The target is the type I-E CRISPR-associated protein Cse2/CasB from Pseudomonas fluorescens.

Target sequence: MQTSAPKYSSSFAERFVSAVISKCETDTGTAAKLRRAIRSSQEHQAWDFLAKFGIDLEDDYARIQALTVAGAIARSRTMRGAKVNGSMMLGKALAESFDDGVNSNGAIARLRRLVACDTLAEVSTNLRYLLPLIDSRCDQRLDYVRLMHQLRNFPSNPQRIKRQWAMEFYGHPIYETTGEGL

Starting minibinder sequence: MDKLDKGLEIHVEIDDDGKPVKVIVKNLDEDDDEELREFLKYAYLDKSDSEIDVIFKRIKEKNK

All structures and effects on binding here are computed, so they are plausible estimates rather than measurements.

## Trial 1: Positions 35 and 42

What happens when the binder's first helix takes Glu35Thr and Tyr42Phe together?

Prediction: The variant is inferior by the score, and the starting sequence remains the working design. Binder Glu35 forms salt bridges with target Arg39 and Arg75, while binder Tyr42 lies against target Arg110, Arg113, Tyr129 and Leu130. The substitutions remove a negative charge and a ring hydroxyl. Either loss could matter, but the variant cannot be placed reliably on the target.

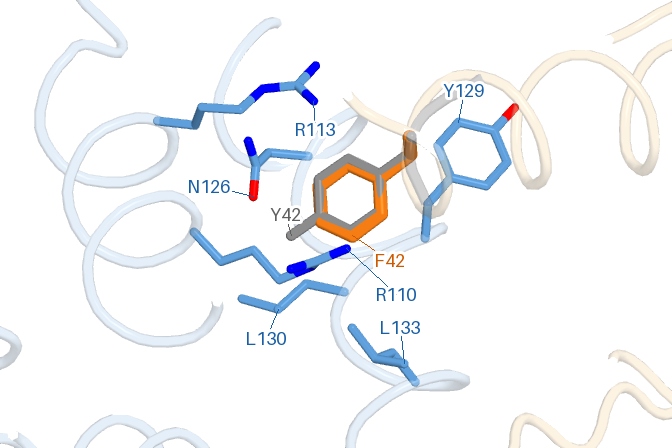
Tyr42Phe, with the old side chain in gray, the new one in orange, and target residues including Arg110, Arg113 and Tyr129 in blue. Throughout, dashed lines are the polar contacts of just the one model drawn; the text follows the consensus of the predictions, so the two can differ.

## Trial 2: Position 14

How does the binder respond to Ile14Leu in its first strand?

Prediction: Predicted affinity is about unchanged, so Ile14 stays. Isoleucine rests on target Phe98, Leu133 and Arg137, with a backbone hydrogen bond to Arg137. Leucine keeps only the packing with Phe98 and Arg137. Shifts elsewhere may compensate, including a new backbone hydrogen bond between binder Asp17 and target Gly106.

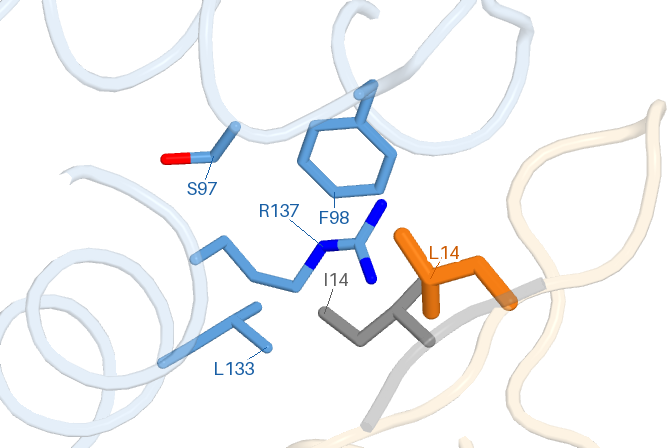
Ile14Leu beside target Phe98, Leu133 and Arg137.

## Trial 3: Positions 5 and 16

What comes of the binder loop substitutions Asp5Trp and Asp16Asn?

Prediction: The pair is roughly level with the working design and is not kept. Binder Asp5 only grazes target Ala32 and Arg35, whereas tryptophan settles against target Cys24, Ala74 and Arg80. Binder Asn16 removes a negative charge close to target Asp99. Both look helpful, but binder Leu4 loses its backbone hydrogen bond to target Arg36, and gains and losses may cancel.

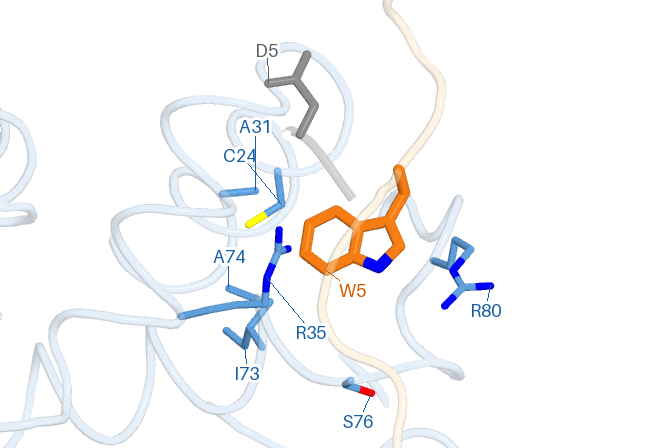
Asp5Trp near target Cys24, Ala74 and Arg80, with the old binder overlaid on the new pose.

## Trial 4: Position 14

What does an aromatic ring do in the binder's first strand, as Ile14Tyr?

Prediction: Predicted affinity falls, and the substitution is dropped. The variant has no dependable modelled pose. Isoleucine fits among target Phe98, Leu133 and Arg137, so a reasonable inference is that tyrosine is too bulky, rigid or polar for that space.

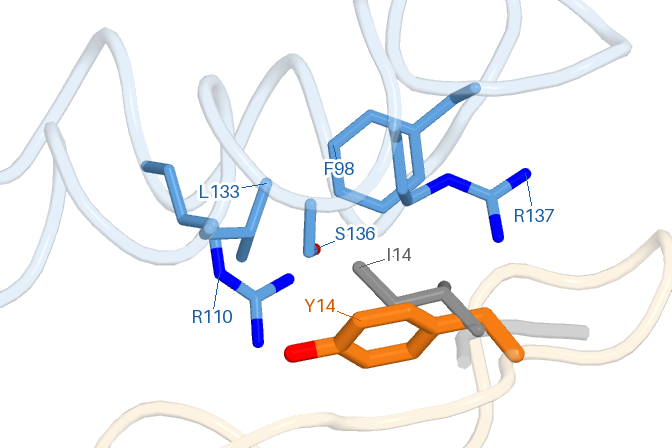
Ile14Tyr with target Phe98, Leu133, Ser136 and Arg137.

## Trial 5: Positions 14 and 24

How does the binder fare with Ile14Met in its first strand and Ile24Thr in its second?

Prediction: This pair is superior by the score and enters the working design. Binder Met14 keeps the packing with target Phe98, Leu133 and Arg137, though not the backbone hydrogen bond. Binder position 24 makes no lasting target contact before or after. A flexible, unbranched side chain may suit the patch, but the contacts show no clear gain, and neither substitution can be credited alone.

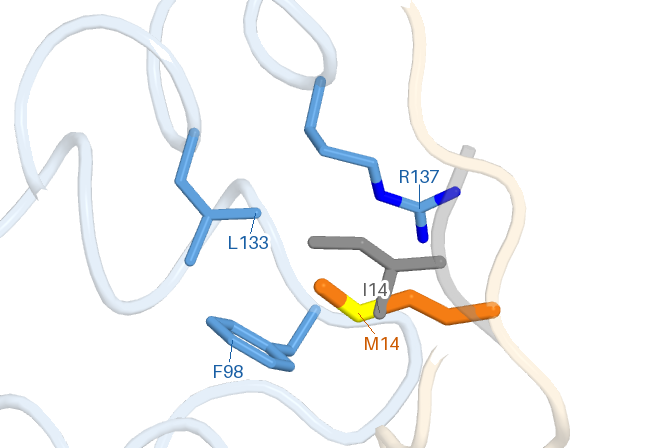
Ile14Met among target Phe98, Leu133 and Arg137.

## Trial 6: Positions 11 and 61

What follows from His11Pro in the binder's first strand, with Glu61Ala in its second helix?

Prediction: Predicted affinity falls sharply, and neither is retained. Binder His11 only brushes target Ser136, and binder Glu61 has no stable partner on the target, yet the variant finds no reliable pose. Proline lacks a backbone amide hydrogen and often disrupts strands, which makes it the likelier cause, though it is not tested alone.

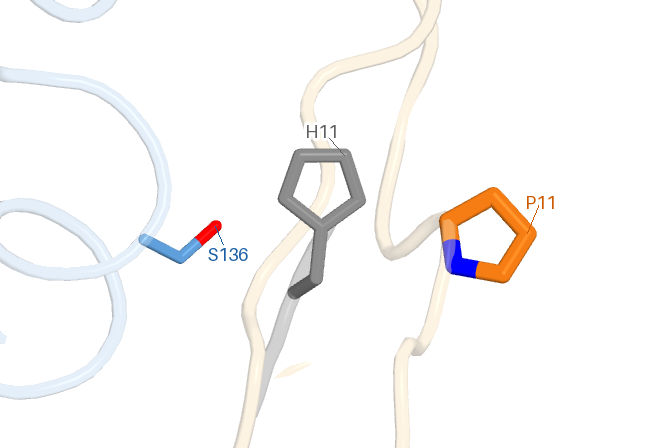
His11Pro near target Ser136, with the variant overlaid on the earlier design's pose.

## Trial 7: Positions 32 and 39

Suppose the binder's first helix takes Asp32Ser and Phe39Leu: what then?

Prediction: The result is far inferior by the score and is set aside. Serine gives up the salt bridge from binder Asp32 to target Arg39. Binder Phe39 spans target Tyr129, Pro132 and Leu133, while the smaller leucine no longer reaches Leu133. Lost charge pairing and reduced hydrophobic coverage could both contribute.

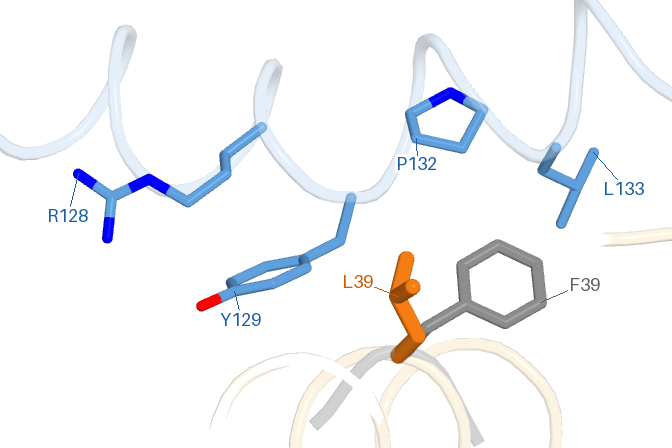
Phe39Leu facing target Tyr129, Pro132 and Leu133.

## Trial 8: Positions 8 and 35

Where do Leu8Tyr, in a binder loop, and Glu35Ile, in the first helix, leave the design?

Prediction: Predicted affinity holds about steady, and the working design stands. Binder Tyr8 reaches target Arg75, where leucine had no consistent contact. Binder Ile35 trades the salt bridge with that arginine for packing against target Ile38, and binder Asp31 gains packing with target Arg39. The added packing may offset the lost charge pair.

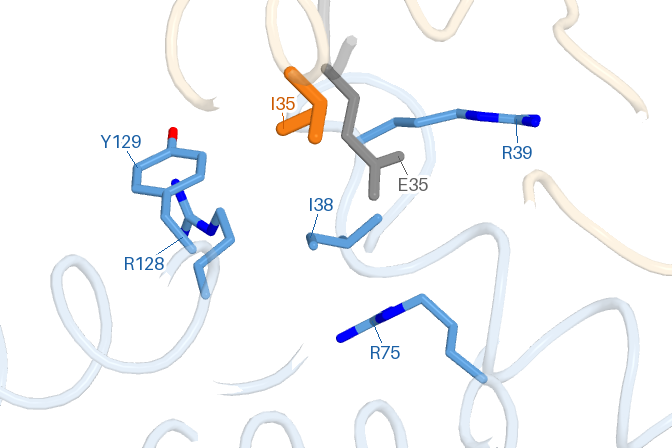
Glu35Ile near target Ile38, Arg39 and Arg75.

## Trial 9: Position 17

What is the effect of Asp17His in a binder loop?

Prediction: Histidine is inferior by the score, so Asp17 remains. Both residues merely skim target Ser104, Asn105 and Gly106, and the contacts do not explain the difference.

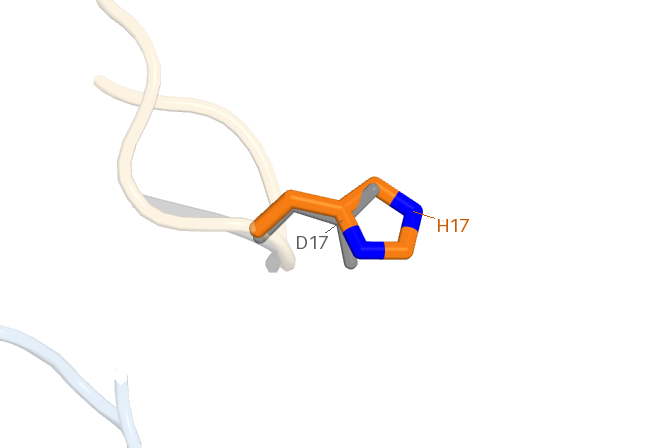
Asp17His, with no target residue near enough to be drawn.

## Trial 10: Positions 18 and 39

How do Gly18Ser, in a binder loop, and Phe39Tyr, in the first helix, work out together?

Prediction: There is a large fall in predicted affinity, and both are discarded. Binder Gly18 lightly touches target Phe98, Ser104, Gly106 and Arg110, while binder Phe39 covers target Tyr129, Pro132 and Leu133. Serine might crowd the loop, or tyrosine's hydroxyl might be costly to bury on a mostly nonpolar surface. With no trustworthy pose for the variant, both ideas remain conjecture.

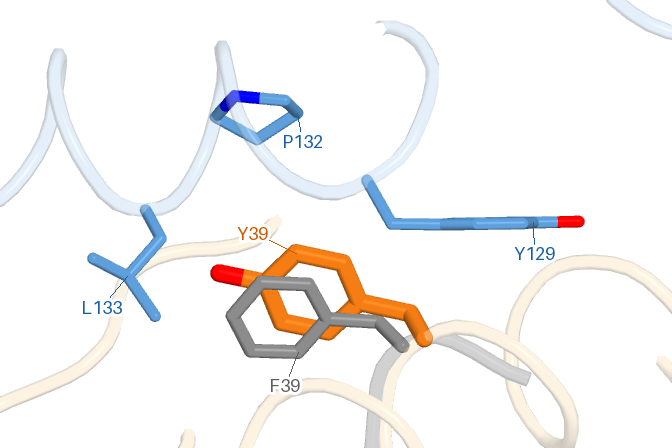
Phe39Tyr beside target Tyr129, Pro132 and Leu133.

## Trial 11: Position 7

What happens when Gly7Asp puts a negative charge in a binder loop?

Prediction: Predicted affinity falls, and glycine stays. Binder Gly7 hardly meets target Arg35 and Arg80, whereas aspartate packs against both and forms salt bridges with them. These attractive contacts do not account for the outcome. Loop strain or the cost of stripping water from the charges may outweigh them.

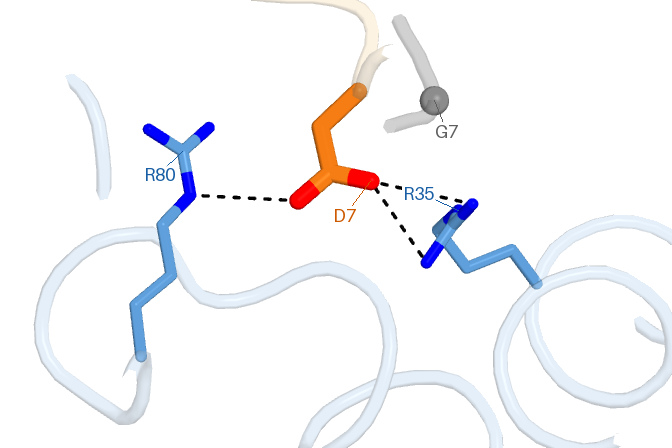
Gly7Asp with target Arg35 and Arg80.

## Trial 12: Position 10

What does Ile10Tyr do in the binder's first strand?

Prediction: Predicted affinity rises, and Tyr10 joins the working design. Isoleucine scarcely reaches target Pro132 and Ser136, but tyrosine lies against Pro132. Aromatic rings often pair well with proline, which may explain the gain. Elsewhere, binder Glu9 and Tyr42 gain packing with target Arg77 and Leu133, respectively. Binder Val12 loses its backbone hydrogen bond to target Ser136, and binder Phe39 its packing with target Tyr129.

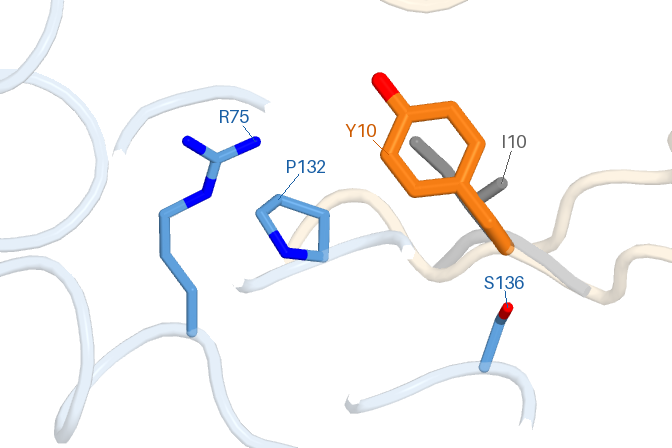
Ile10Tyr near target Arg75, Pro132 and Ser136.

## Trial 13: Positions 10 and 43

What if the binder takes Tyr10Glu in that strand and Ala43Gln in its first helix?

Prediction: By the score this is far inferior, and the working design is unchanged. Glutamate replaces the ring on target Pro132 with a charge. Glutamine adds polar bulk where binder Ala43 makes a backbone hydrogen bond to target Arg110. Either could be disruptive, and the variant's placement is too uncertain to show new contacts.

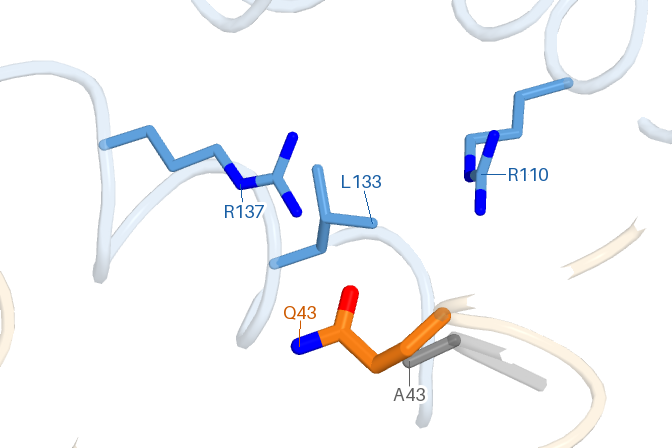
Ala43Gln with target Arg110, Leu133 and Arg137.

## Trial 14: Positions 38 and 42

How does the design respond to Glu38Ser and Tyr42Lys in the binder's first helix?

Prediction: Predicted affinity falls steeply, so the pair is rejected. Binder Glu38 leans on target Tyr129. Binder Tyr42 nestles among target Arg110, Arg113, Tyr129, Leu130 and Leu133, with a backbone hydrogen bond to Arg110. No convincing pose emerges for the variant. Lysine plausibly sacrifices ring packing and repels the arginines, while serine may be too short to reach target Tyr129.

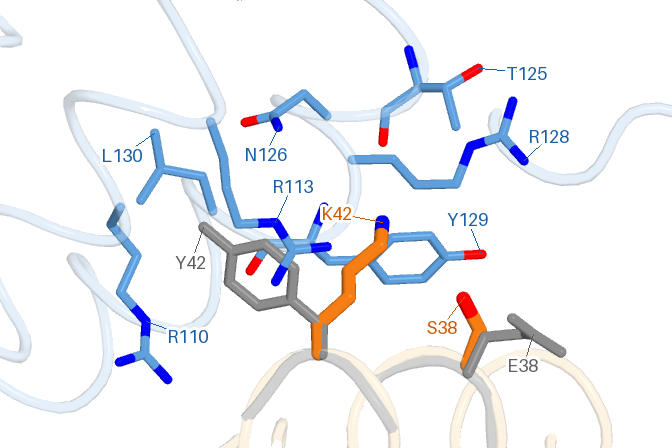
Tyr42Lys and Glu38Ser near target Arg110, Arg113 and Tyr129, with the variant overlaid on the earlier design's pose.

## Trial 15: Position 7

What about a hydrophobic residue in the binder's early loop, Gly7Leu?

Prediction: Leucine is inferior by the score and is not adopted. It packs against target Arg35 and Arg75, where glycine offered little. However, binder Lys6 loses a backbone hydrogen bond to target Arg80, and binder Glu9 loses its packing with target Arg77. Accommodating leucine may displace its neighbours.

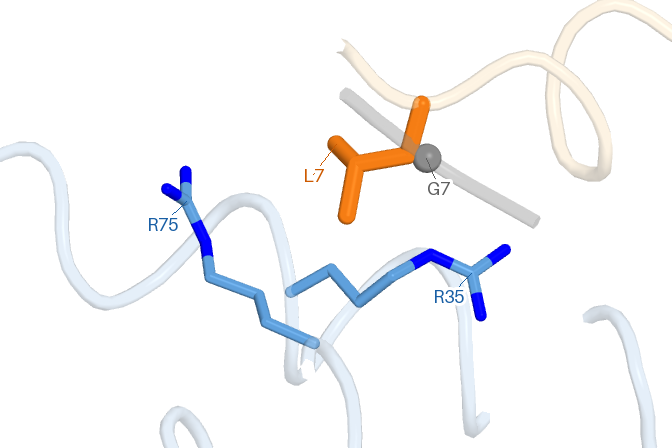
Gly7Leu beside target Arg35 and Arg75.

## Trial 16: Position 20

What results from Pro20Lys in a binder loop?

Prediction: Predicted affinity falls, and proline is kept. Neither residue holds a contact with the target, so the effect appears indirect. Binder Lys6 and Glu9 lose the same contacts as in the previous trial, although binder Val12 and Phe39 regain theirs with target Ser136 and Tyr129. Proline may help set the loop's shape, or added positive charge may suit this arginine-rich site poorly.

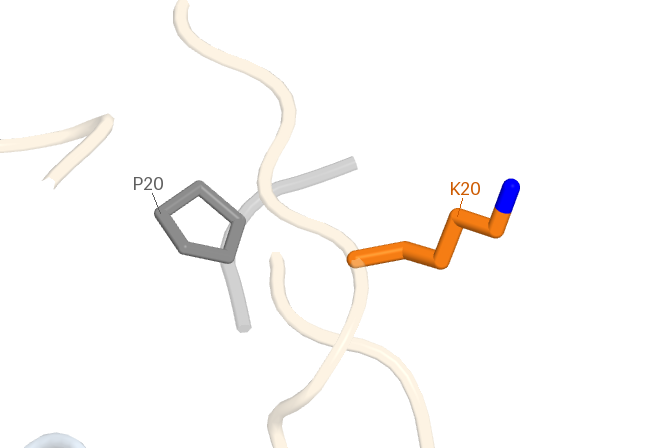
Pro20Lys, with the old binder overlaid on the new pose and no target residue close enough to draw.

## Trial 17: Positions 7 and 43

How does the binder fare with Gly7Pro in its early loop and Ala43Val in its first helix?

Prediction: The variant is superior by the score and becomes the working design. Binder Pro7 rests on target Arg35, which glycine only grazed, and binder Val43 preserves the backbone hydrogen bond to target Arg110. Binder Lys6 loses its bond to target Arg80 here too, so that bond seems dispensable. Proline may steady the loop and valine may add useful nonpolar bulk, but their shares cannot be separated.

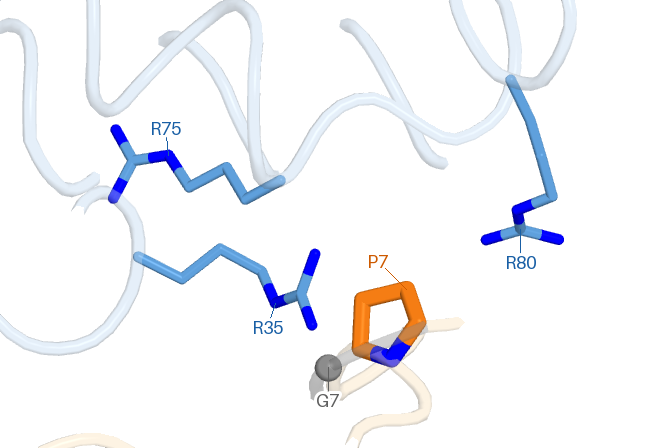
Gly7Pro near target Arg35, Arg75 and Arg80.

## Trial 18: Positions 39 and 45

What comes of Phe39Tyr in the binder's first helix, with Leu45Lys in the following loop?

Prediction: Predicted affinity falls a long way, and neither is carried forward. Binder Tyr39 keeps phenylalanine's contacts with target Tyr129, Pro132 and Leu133. Binder Leu45 lies along target Arg110 and Arg113, but lysine meets target Ala109 instead, perhaps repelled by the arginines. Both variants containing Tyr39 fare very poorly, which casts suspicion on its hydroxyl, though neither isolates it.

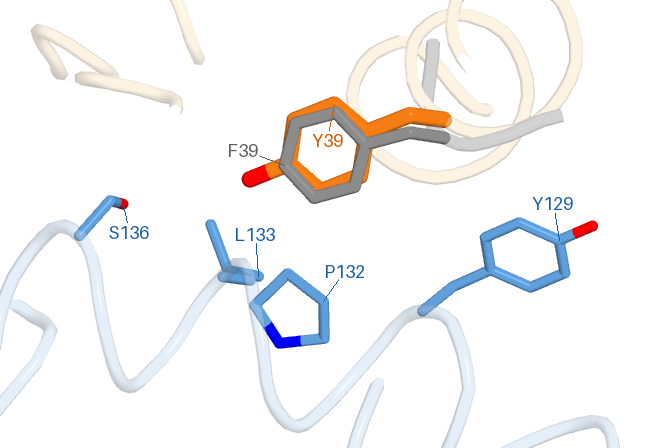
Phe39Tyr with target Tyr129, Pro132, Leu133 and Ser136.

## The resulting design

The best design overall comes from trial 17 and carries Gly7Pro, Ile10Tyr, Ile14Met, Ile24Thr and Ala43Val. It is far superior to the start by the score, and its interface is predicted with confidence.

Final sequence: MDKLDKPLEYHVEMDDDGKPVKVTVKNLDEDDDEELREFLKYVYLDKSDSEIDVIFKRIKEKNK

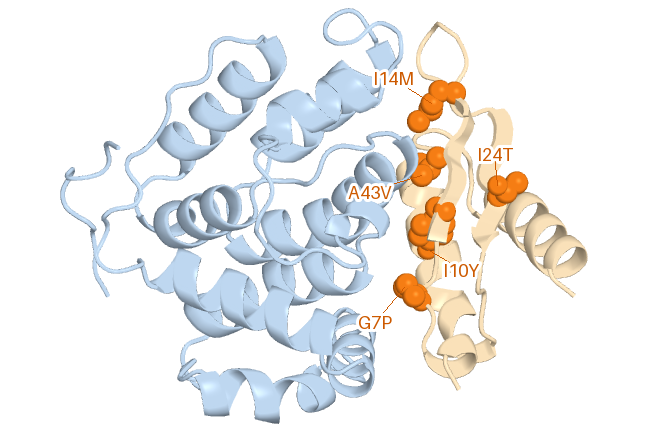
The whole final complex, with the target in pale blue, the binder in pale orange and side chains that differ from the start as orange spheres.

## What this target wants from a binder

The predictions favor nonpolar and aromatic side chains over target Phe98, Tyr129, Leu130, Pro132 and Leu133. The binder's first helix supplies Phe39 and Tyr42, with Glu38 alongside, and its first strand supplies Tyr10, Val12 and Met14. The ring at binder position 10 is the only gain traced to a single substitution. Position 14 appears to suit a nonaromatic hydrophobic residue.

Around this centre, the predictions favor a mix of charge pairing and packing with the target's arginines. In the final model, binder Glu9 pairs with target Arg80, binder Asp5 with target Arg36, binder Asp32 with target Arg39, and binder Glu35 with target Arg75 and Arg128. Binder Tyr42 and Leu45 lie against target Arg110 and Arg113, and binder Pro7 against target Arg35. A compact nonpolar residue at binder position 43 keeps the backbone hydrogen bond to target Arg110.

On the binder, the predictions disfavor tyrosine at 14, aspartate or leucine at 7, histidine at 17 and lysine at 20. Paired substitutions also argue, less directly, against proline at 11, lysine at 42 or 45, and replacing Phe39 or Tyr10. A new contact, even a salt bridge, does not by itself ensure that predicted affinity rises.